# Antibody Fv edits against a flavin reductase family protein

The starting design was an antibody Fv, with heavy (HC) and light (LC) variable domains, modelled across strands and neighboring loops of a Terrabacteria flavin reductase family protein. All structures and binding effects here were computed, so however plausible they seem, none is a measurement.

Target sequence: MPGGAVDTTREFRNAMGRFATGITVVSTQVDGKVHGMTANGFMSVSLSPRLVLVSIREEARIRGLLERSGTYGVSVLSRGHRLVSDHFAGRRGAPPPDGFVELEGVPVVADALTHLAARIVAIHPAGDHLLYLGEVLDFAERQGEPLIFHGGRYRELGAETDARVIWHELSNTWF

Starting design: VH: EVQLVESGGGLVQPGGSLRLSCAASGYTSNKGIIHWVRQAPGKGLEWVARVTQDSGETSYNQKFKGRFTLSVDNSKNTAYLQMNSLRAEDTAVYYCARGTLRWWGQGTLVTVSS VL: DIQMTQSPSSLSASVGDRVTITCRSSQSLSTWVIPNYLHWYQQKPGKAPKLLIYTFSNLASGVPSRFSGSGSGTDFTLTISSLQPEDFATYFCSQDNFLSSTFGQGTKVEIK

In silico complex, binder last:
Amino acid sequence: MPGGAVDTTREFRNAMGRFATGITVVSTQVDGKVHGMTANGFMSVSLSPRLVLVSIREEARIRGLLERSGTYGVSVLSRGHRLVSDHFAGRRGAPPPDGFVELEGVPVVADALTHLAARIVAIHPAGDHLLYLGEVLDFAERQGEPLIFHGGRYRELGAETDARVIWHELSNTWF
Amino acid sequence: EVQLVESGGGLVQPGGSLRLSCAASGYTSNKGIIHWVRQAPGKGLEWVARVTQDSGETSYNQKFKGRFTLSVDNSKNTAYLQMNSLRAEDTAVYYCARGTLRWWGQGTLVTVSS
Amino acid sequence: DIQMTQSPSSLSASVGDRVTITCRSSQSLSTWVIPNYLHWYQQKPGKAPKLLIYTFSNLASGVPSRFSGSGSGTDFTLTISSLQPEDFATYFCSQDNFLSSTFGQGTKVEIK
């Protein structure tokens, strides 16, 4: 039967997958142990004050740990971090990262492109997710190319086009 | 390792002004949050204000709004607390602290007395 | 503003004693929607405060396990399970949120 019950969840995920993202590991520390989860539900929110947002499923194991610690780290993954992404997404046999470092007392993946430490300042229920608004305590970056998520697959950043964006001229458009 | 050193305390007459400094050193980025917290002799701790080091964004305890002003000098990795119209009750040790009040300096004494 | 009230204001205890200090907030400290976080600090004379417990019950790095924090809502407790000579100090609770921080008036722990 063509067109049997359409999987509307899959259709929605496919549509959202057209919006390419980077990939992060969201991390925290409780009882001396680091916990992490791969996420692309991350956004920058505000420049003044510096706010970020992560979207976490209600059932995720890290959820209660975030609420216990009150903090999270965000590690923007590089093109070489596919296995780290798999590991914190729960893929069997994927090796852990080489290590974590602390930024403002918050664990982040040692060799990530961006390290960001945040304190949770608001928690908003949003359907089957919770939104964790974070005030940035500190951040740092290093050079490198990101790991990209598009169409449900890992991708590499493509070549730069000839078009350029000038941040200050389009400030109402760009973060 | 982060270290915070306060300076600029001293004796000042009522109605006077004083500027305190909080210099950070070590591996500290200049993008963190610096707080000022004070403690009158024999009394408890009182949060004064905070500033984001590089952007200069501030938040104040309303008790001090209008009299105290925070600023930053990113080239010196230093935050400042400008205190004006000082009163005897402003006599305290003034501490700077970082982040969520996790790391503290050793404090600088301000005495307001005629 | 959220007022923090500690009790007792002072206590005397011997090495090895179990010590309990309480902190009460003027309104419930929610960890939901807009979290207000409760912390505990130790301060020795002439020294800066030292963070002991953050976010209700988490031990700060290097803090001995004899320290513990508990409580919810408006009532919070710092416990020292077996008092040591270096624990004679003044202890403060605090709460903070996105906008401000407030501290309790302190509890002085003295040698008996």

Numbering runs sequentially along each chain rather than by an antibody scheme. Binder residues are marked HC or LC, and unmarked residues are the target's.

CDR-L1 lay along the strand from R119 to I123, CDR-L2 reached the helix at R68 and S69, and CDR-L3 met R119, P49 and L51. The HC loops covered the strand from E135 to F139 and the loop residues S48 to R50 and E104. Each mutant was made from the best design so far and compared with it.

## 1. LC position 96

D to I at LC position 96 was strongly disfavored by the calculation, and the starting design was retained. The aspartate, in CDR-L3, had formed a salt bridge with R119. With isoleucine, the complex could not be modelled reliably, which suggests that the pose depended on a negative charge here.

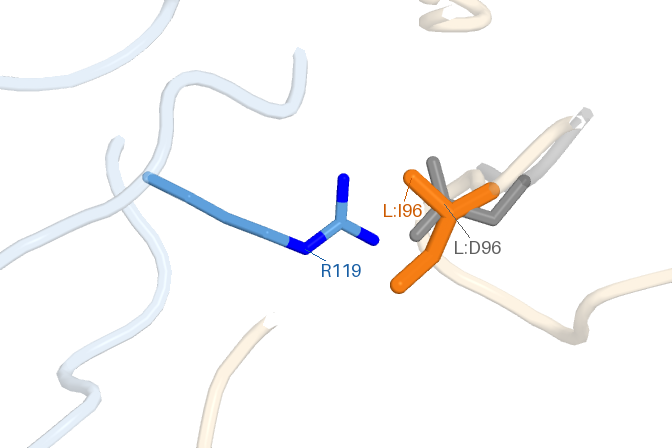
D to I at LC position 96 beside target R119, with the old side chain gray, the new one orange and target residues blue. In every panel, a dashed line is a polar contact in that particular model; the discussion ignores those that don't recur across predictions.

## 2. HC position 50

The calculation strongly disfavored R to L at HC position 50, and the edit was dropped. This CDR-H2 arginine had paired with E135 while sitting near the like charge of R119. The leucine mutant had no dependable placement, so the salt bridge probably mattered more than any repulsion.

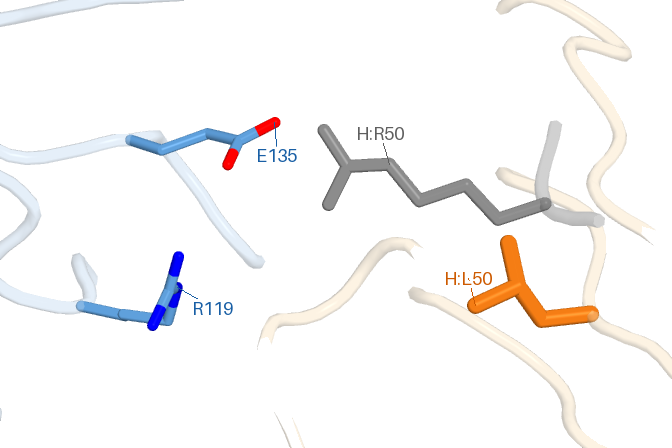
R to L at HC position 50, with target R119 and E135.

## 3. LC position 37

Y to R at LC position 37 was heavily disfavored and was discarded. The CDR-L1 tyrosine had rested against G70 and R119 and hydrogen-bonded to the I120 backbone. The mutant's position on the target was uncertain. A positive charge beside R119 is a plausible cause.

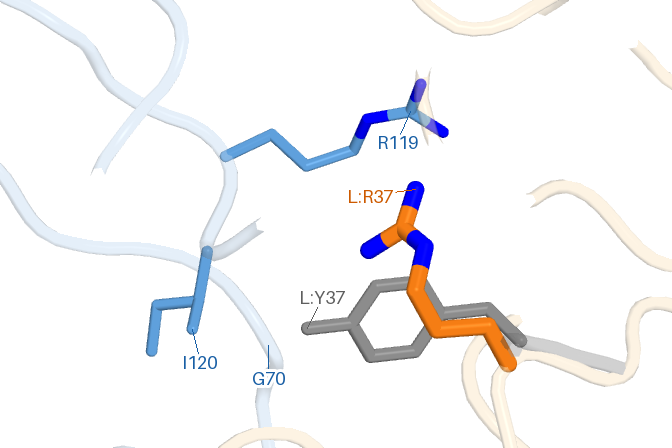
Y to R at LC position 37, overlaid on the earlier design's pose, with target G70, R119 and I120.

## 4. LC position 32

W to G at LC position 32 was favored by the calculation, giving a new best design so far. The CDR-L1 tryptophan had leaned on P125 and L130, whereas glycine only grazed I123. Losing contact does not explain a gain, but less bulk or a freer backbone may have helped the loop settle.

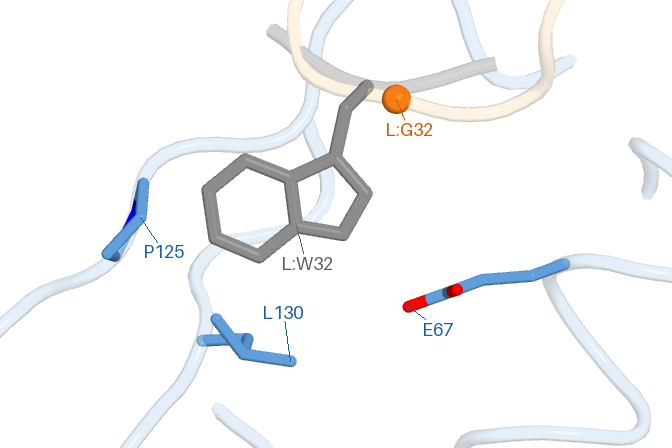
W to G at LC position 32, with target E67, P125 and L130.

## 5. LC position 37

The calculation disfavored Y to S at LC position 37, so this mutant was set aside. Serine gave up the tyrosine's contact with G70 and its bond to the I120 backbone, and only brushed R119. HC contacts also shifted, with gains at H115 and R50 and losses at P49 and E104. In this background, the short side chain apparently left too much unfilled.

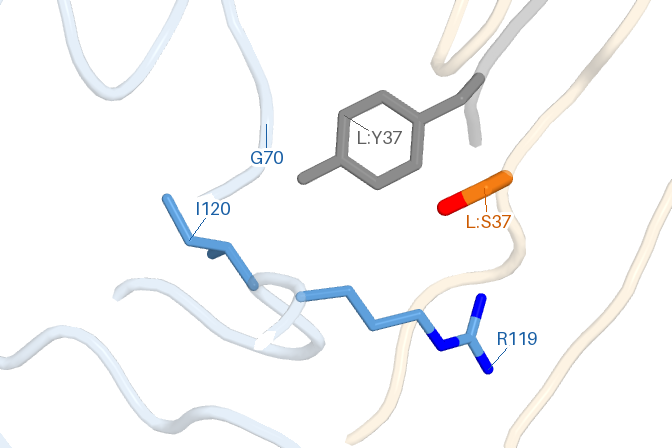
Y to S at LC position 37, with target G70, R119 and I120.

## 6. HC position 100 and LC positions 35 and 37

Together, T to I at HC position 100, P to V at LC position 35 and Y to S at LC position 37 were favored, and all were carried forward. HC I100, in CDR-H3, kept the threonine's contacts with R119 and L137. LC V35 added contact with A122 and a backbone-to-backbone hydrogen bond with V121, plausibly using the amide hydrogen that proline lacks. LC S37 again lost the tyrosine's contacts. Since serine alone had been disfavored, the accompanying edits probably compensated, though their shares cannot be separated.

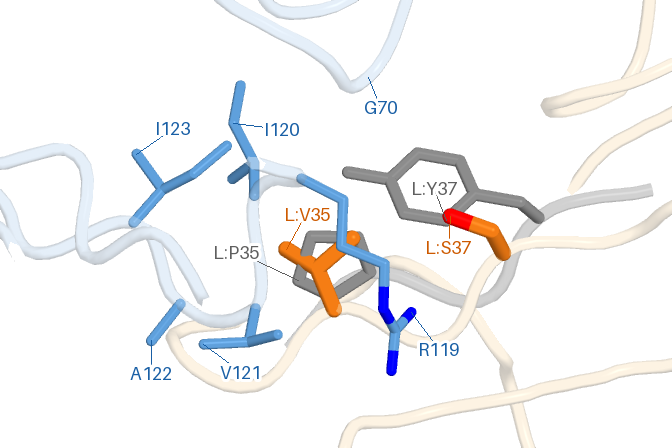
P to V at LC position 35 and Y to S at LC position 37, with target G70 and R119 to I123.

## 7. HC position 29

S to E at HC position 29 was disfavored and was not kept. The CDR-H1 serine had hydrogen-bonded to D138, while glutamate lay against A140 instead. An acidic side chain is likely a poor neighbor for that aspartate.

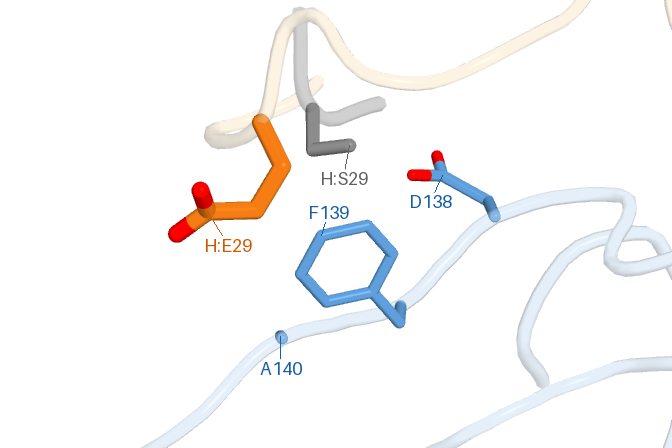
S to E at HC position 29, with target D138, F139 and A140.

## 8. LC position 98

F to R at LC position 98 was neither favored nor disfavored, and phenylalanine stayed. In CDR-L3, the ring had touched P49, V121 and E135. Arginine kept P49 and E135 but lost V121. Its long side chain may have replaced enough of the ring's surface, although it made no salt bridge with E135.

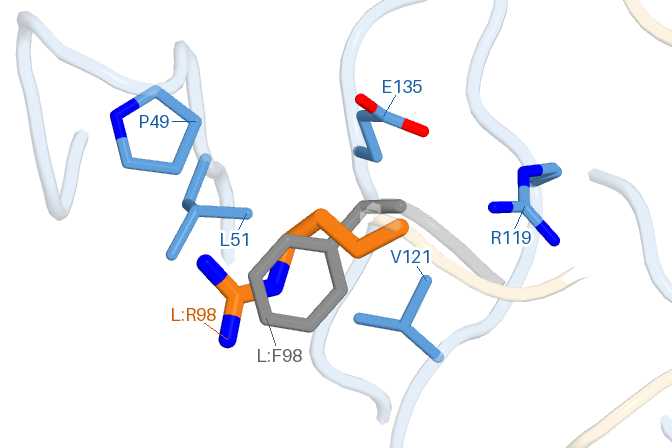
F to R at LC position 98, with target P49, L51, R119, V121 and E135.

## 9. LC position 32

The calculation disfavored G to M at LC position 32, leaving glycine in place. Methionine added only a faint touch on P125 to the marginal contact with I123. As glycine had also outdone tryptophan, this position seemed to need smallness or flexibility more than hydrophobic surface.

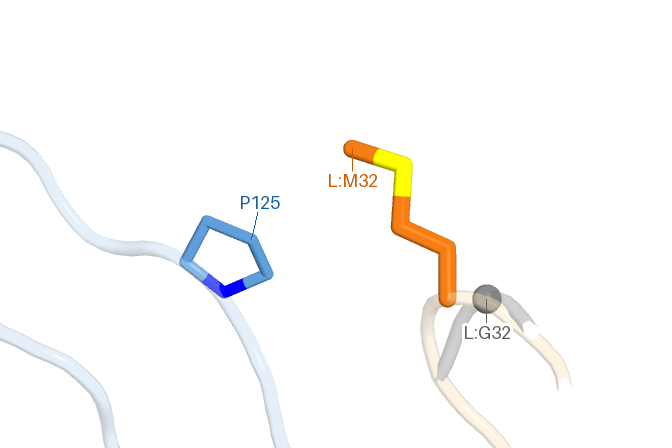
G to M at LC position 32, with target P125.

## 10. HC position 102

R to Y at HC position 102 was disfavored, and arginine was retained. That CDR-H3 residue had only skimmed E104 and G105. Tyrosine made no lasting target contact, though HC Y27 newly reached L103. The arginine may have supplied a longer-range attraction to E104.

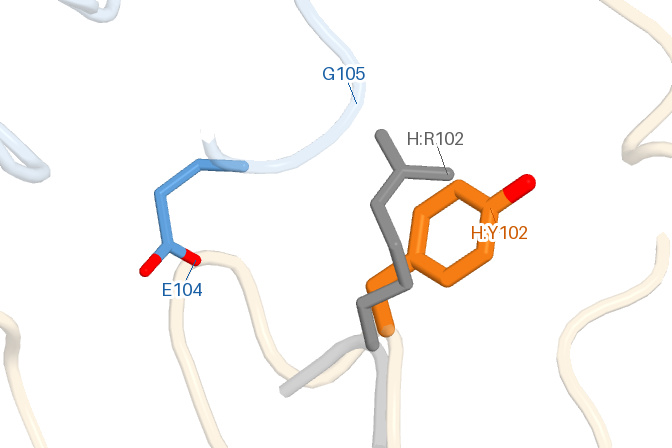
R to Y at HC position 102, with target E104 and G105.

## 11. HC position 102

With R to T at HC position 102, the mutant was disfavored and dropped. Threonine also failed to maintain the light contact with E104 and G105. That both a large and a small neutral residue fell short points to the arginine's charge or reach.

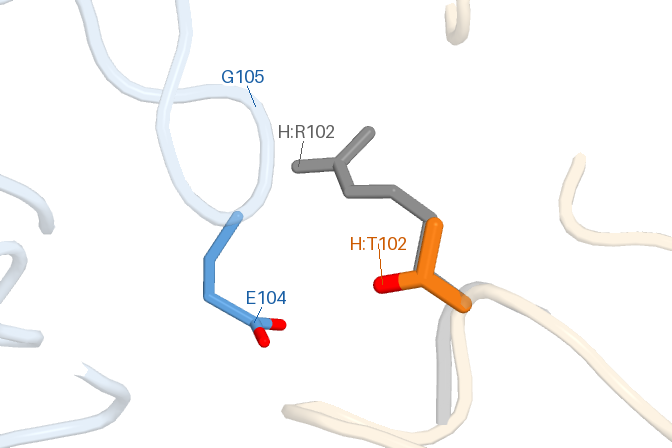
R to T at HC position 102, with target E104 and G105.

## 12. LC position 97

The calculation favored N to W at LC position 97, and this mutant became the best design so far. The CDR-L3 asparagine had bonded to R119 through its backbone. Tryptophan instead lay against V121 and hydrogen-bonded to that residue's backbone, a dual role suited to an indole ring. LC V35 and LC S37 gained hydrogen bonds to R119, and LC F98 regained L51, apparently outweighing lost contacts of HC I33 with L137 and HC I100 with R119.

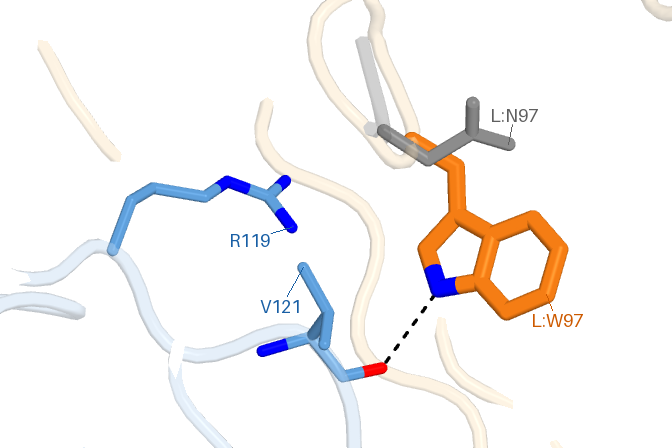
N to W at LC position 97, with target R119 and V121.

## 13. HC position 55 and LC positions 55 and 97

The combination of S to N at HC position 55, T to V at LC position 55 and W to L at LC position 97 was disfavored, and none was kept. HC N55, in CDR-H2, stayed peripheral, near L47 and R50. LC V55, in CDR-L2, still touched S69 and G70 but lacked the hydroxyl that had bonded to the S69 backbone. LC L97 traded the V121 interactions for a backbone bond to R119, while LC V35, LC S37 and LC D96 lost their hydrogen bonds to that arginine. Either LC edit could account for the decline.

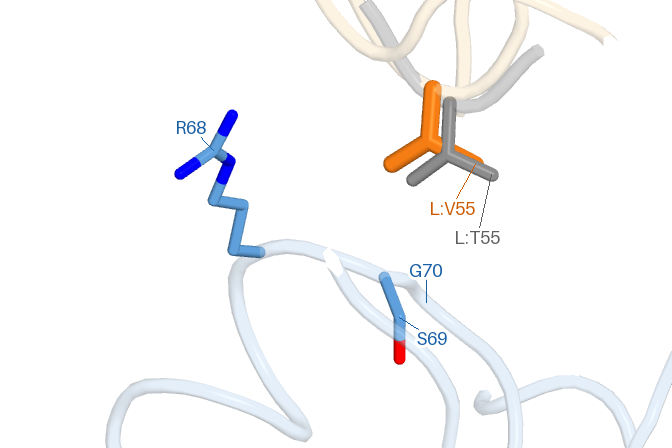
T to V at LC position 55, with target R68, S69 and G70.

## 14. HC position 100 and LC positions 97 and 98

I to T at HC position 100, W to N at LC position 97 and F to I at LC position 98 were jointly disfavored, so the best design so far stood. HC T100 touched R119 as well as L137. LC N97 returned to its backbone bond with R119, and neither it nor LC I98 held V121. The hydrogen bonds from LC V35, LC S37 and LC D96 to R119 again disappeared. This fits a role for the tryptophan without isolating it.

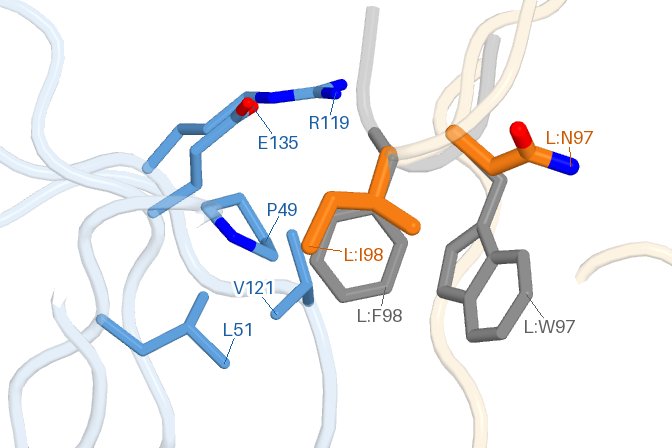
F to I at LC position 98 and W to N at LC position 97, with target P49, L51, R119, V121 and E135.

## 15. HC position 99

G to V at HC position 99 was strongly disfavored by the calculation, and glycine remained. Valine turned a glancing CDR-H3 contact with E104 into a firmer one. However, the same LC hydrogen bonds to R119 were lost, and HC R50 moved near that like charge. The branched side chain may have distorted the loop or shifted the whole Fv.

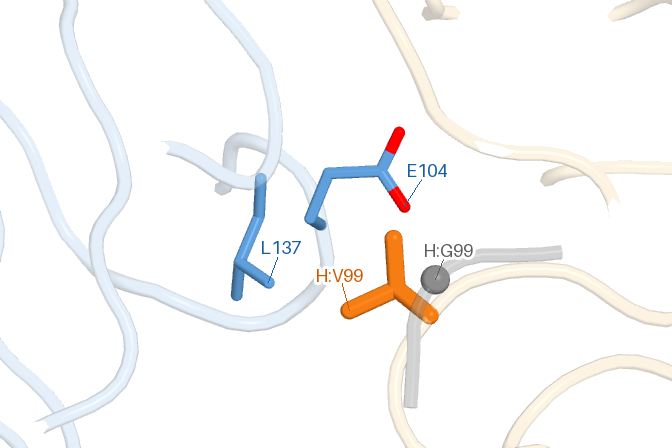
G to V at HC position 99, with target E104 and L137.

## 16. HC position 33

The calculation disfavored I to Q at HC position 33, and the edit was abandoned. The CDR-H1 isoleucine had sat loosely over E135, V136 and L137. Glutamine hydrogen-bonded to the V136 backbone, and HC K31 gained backbone bonds to R50 and D138. These added contacts do not explain the outcome, though burying a polar amide may have carried a cost.

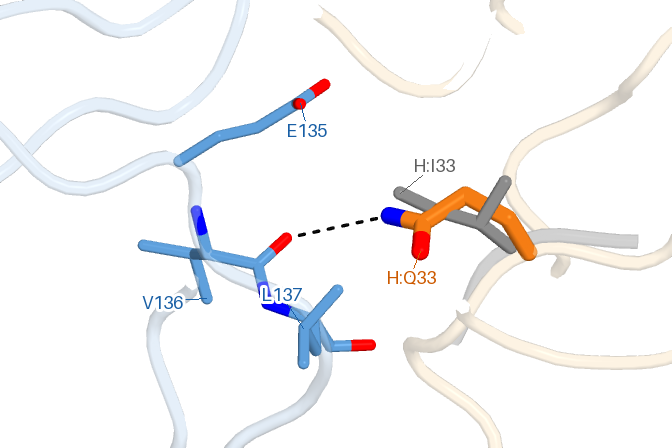
I to Q at HC position 33, with target E135, V136 and L137.

## 17. HC position 57 and LC positions 33 and 37

Made together, E to S at HC position 57, V to E at LC position 33 and S to L at LC position 37 were disfavored and were not adopted. HC S57, in CDR-H2, lost the glutamate's hydrogen bond to S48 and contact with P49. LC E33 kept the backbone pairing with I123 and added a hydrogen bond to H124. LC L37 touched R119 but could not bond to it, and LC W97 lost its hold on V121. No single edit could be blamed.

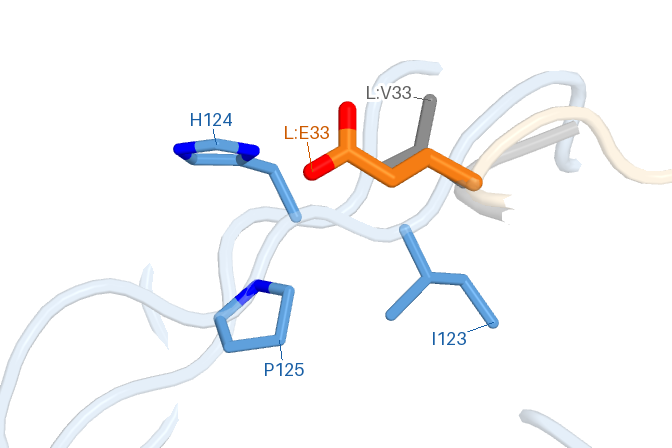
V to E at LC position 33, with target I123, H124 and P125.

## Overall best design

Mutant 12 was the best overall. It carried W to G at LC position 32, P to V at LC position 35, Y to S at LC position 37, N to W at LC position 97 and T to I at HC position 100. The calculation favored it over the start by a large margin and modelled its interface with confidence.

Final design: VH: EVQLVESGGGLVQPGGSLRLSCAASGYTSNKGIIHWVRQAPGKGLEWVARVTQDSGETSYNQKFKGRFTLSVDNSKNTAYLQMNSLRAEDTAVYYCARGILRWWGQGTLVTVSS VL: DIQMTQSPSSLSASVGDRVTITCRSSQSLSTGVIVNSLHWYQQKPGKAPKLLIYTFSNLASGVPSRFSGSGSGTDFTLTISSLQPEDFATYFCSQDWFLSSTFGQGTKVEIK

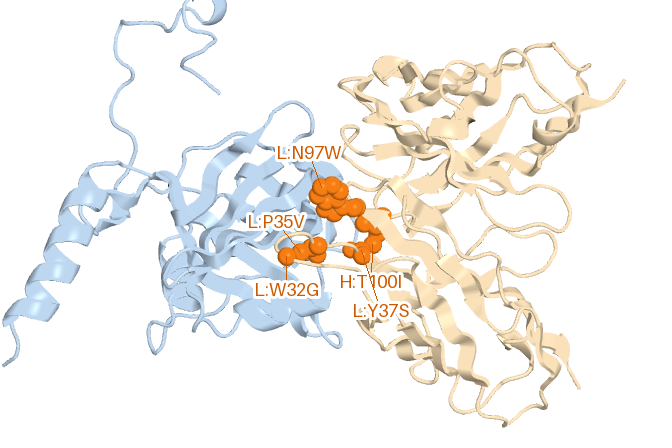
The whole final complex, with the target pale blue, the binder pale orange and side chains that differ from the start as orange spheres.

## What the predictions favored for this target

The predictions favored complementary charges at the center: an acidic residue at LC position 96 for R119, and a basic one at HC position 50 for E135. Arginine was also preferred at HC position 102, near E104. Salt bridges from HC R98 to E104 and D138, and from HC D54 to R50, persisted but were never tested by an edit.

Along the strand from R119 to I123, the favored design offered backbone hydrogen bonds from LC V33 and LC V35, and a tryptophan at LC position 97 that both covered and bonded to V121. LC S37 was favored only alongside LC V35 and HC I100, the latter resting on L137. Glycine was preferred at LC position 32 and HC position 99, serine at HC position 29 and isoleucine at HC position 33. LC position 98 tolerated either phenylalanine or arginine.

The predictions argued against hydrophobic replacements for the central charges, a positive charge at LC position 37 beside R119, an acid at HC position 29 beside D138, and added bulk at either glycine.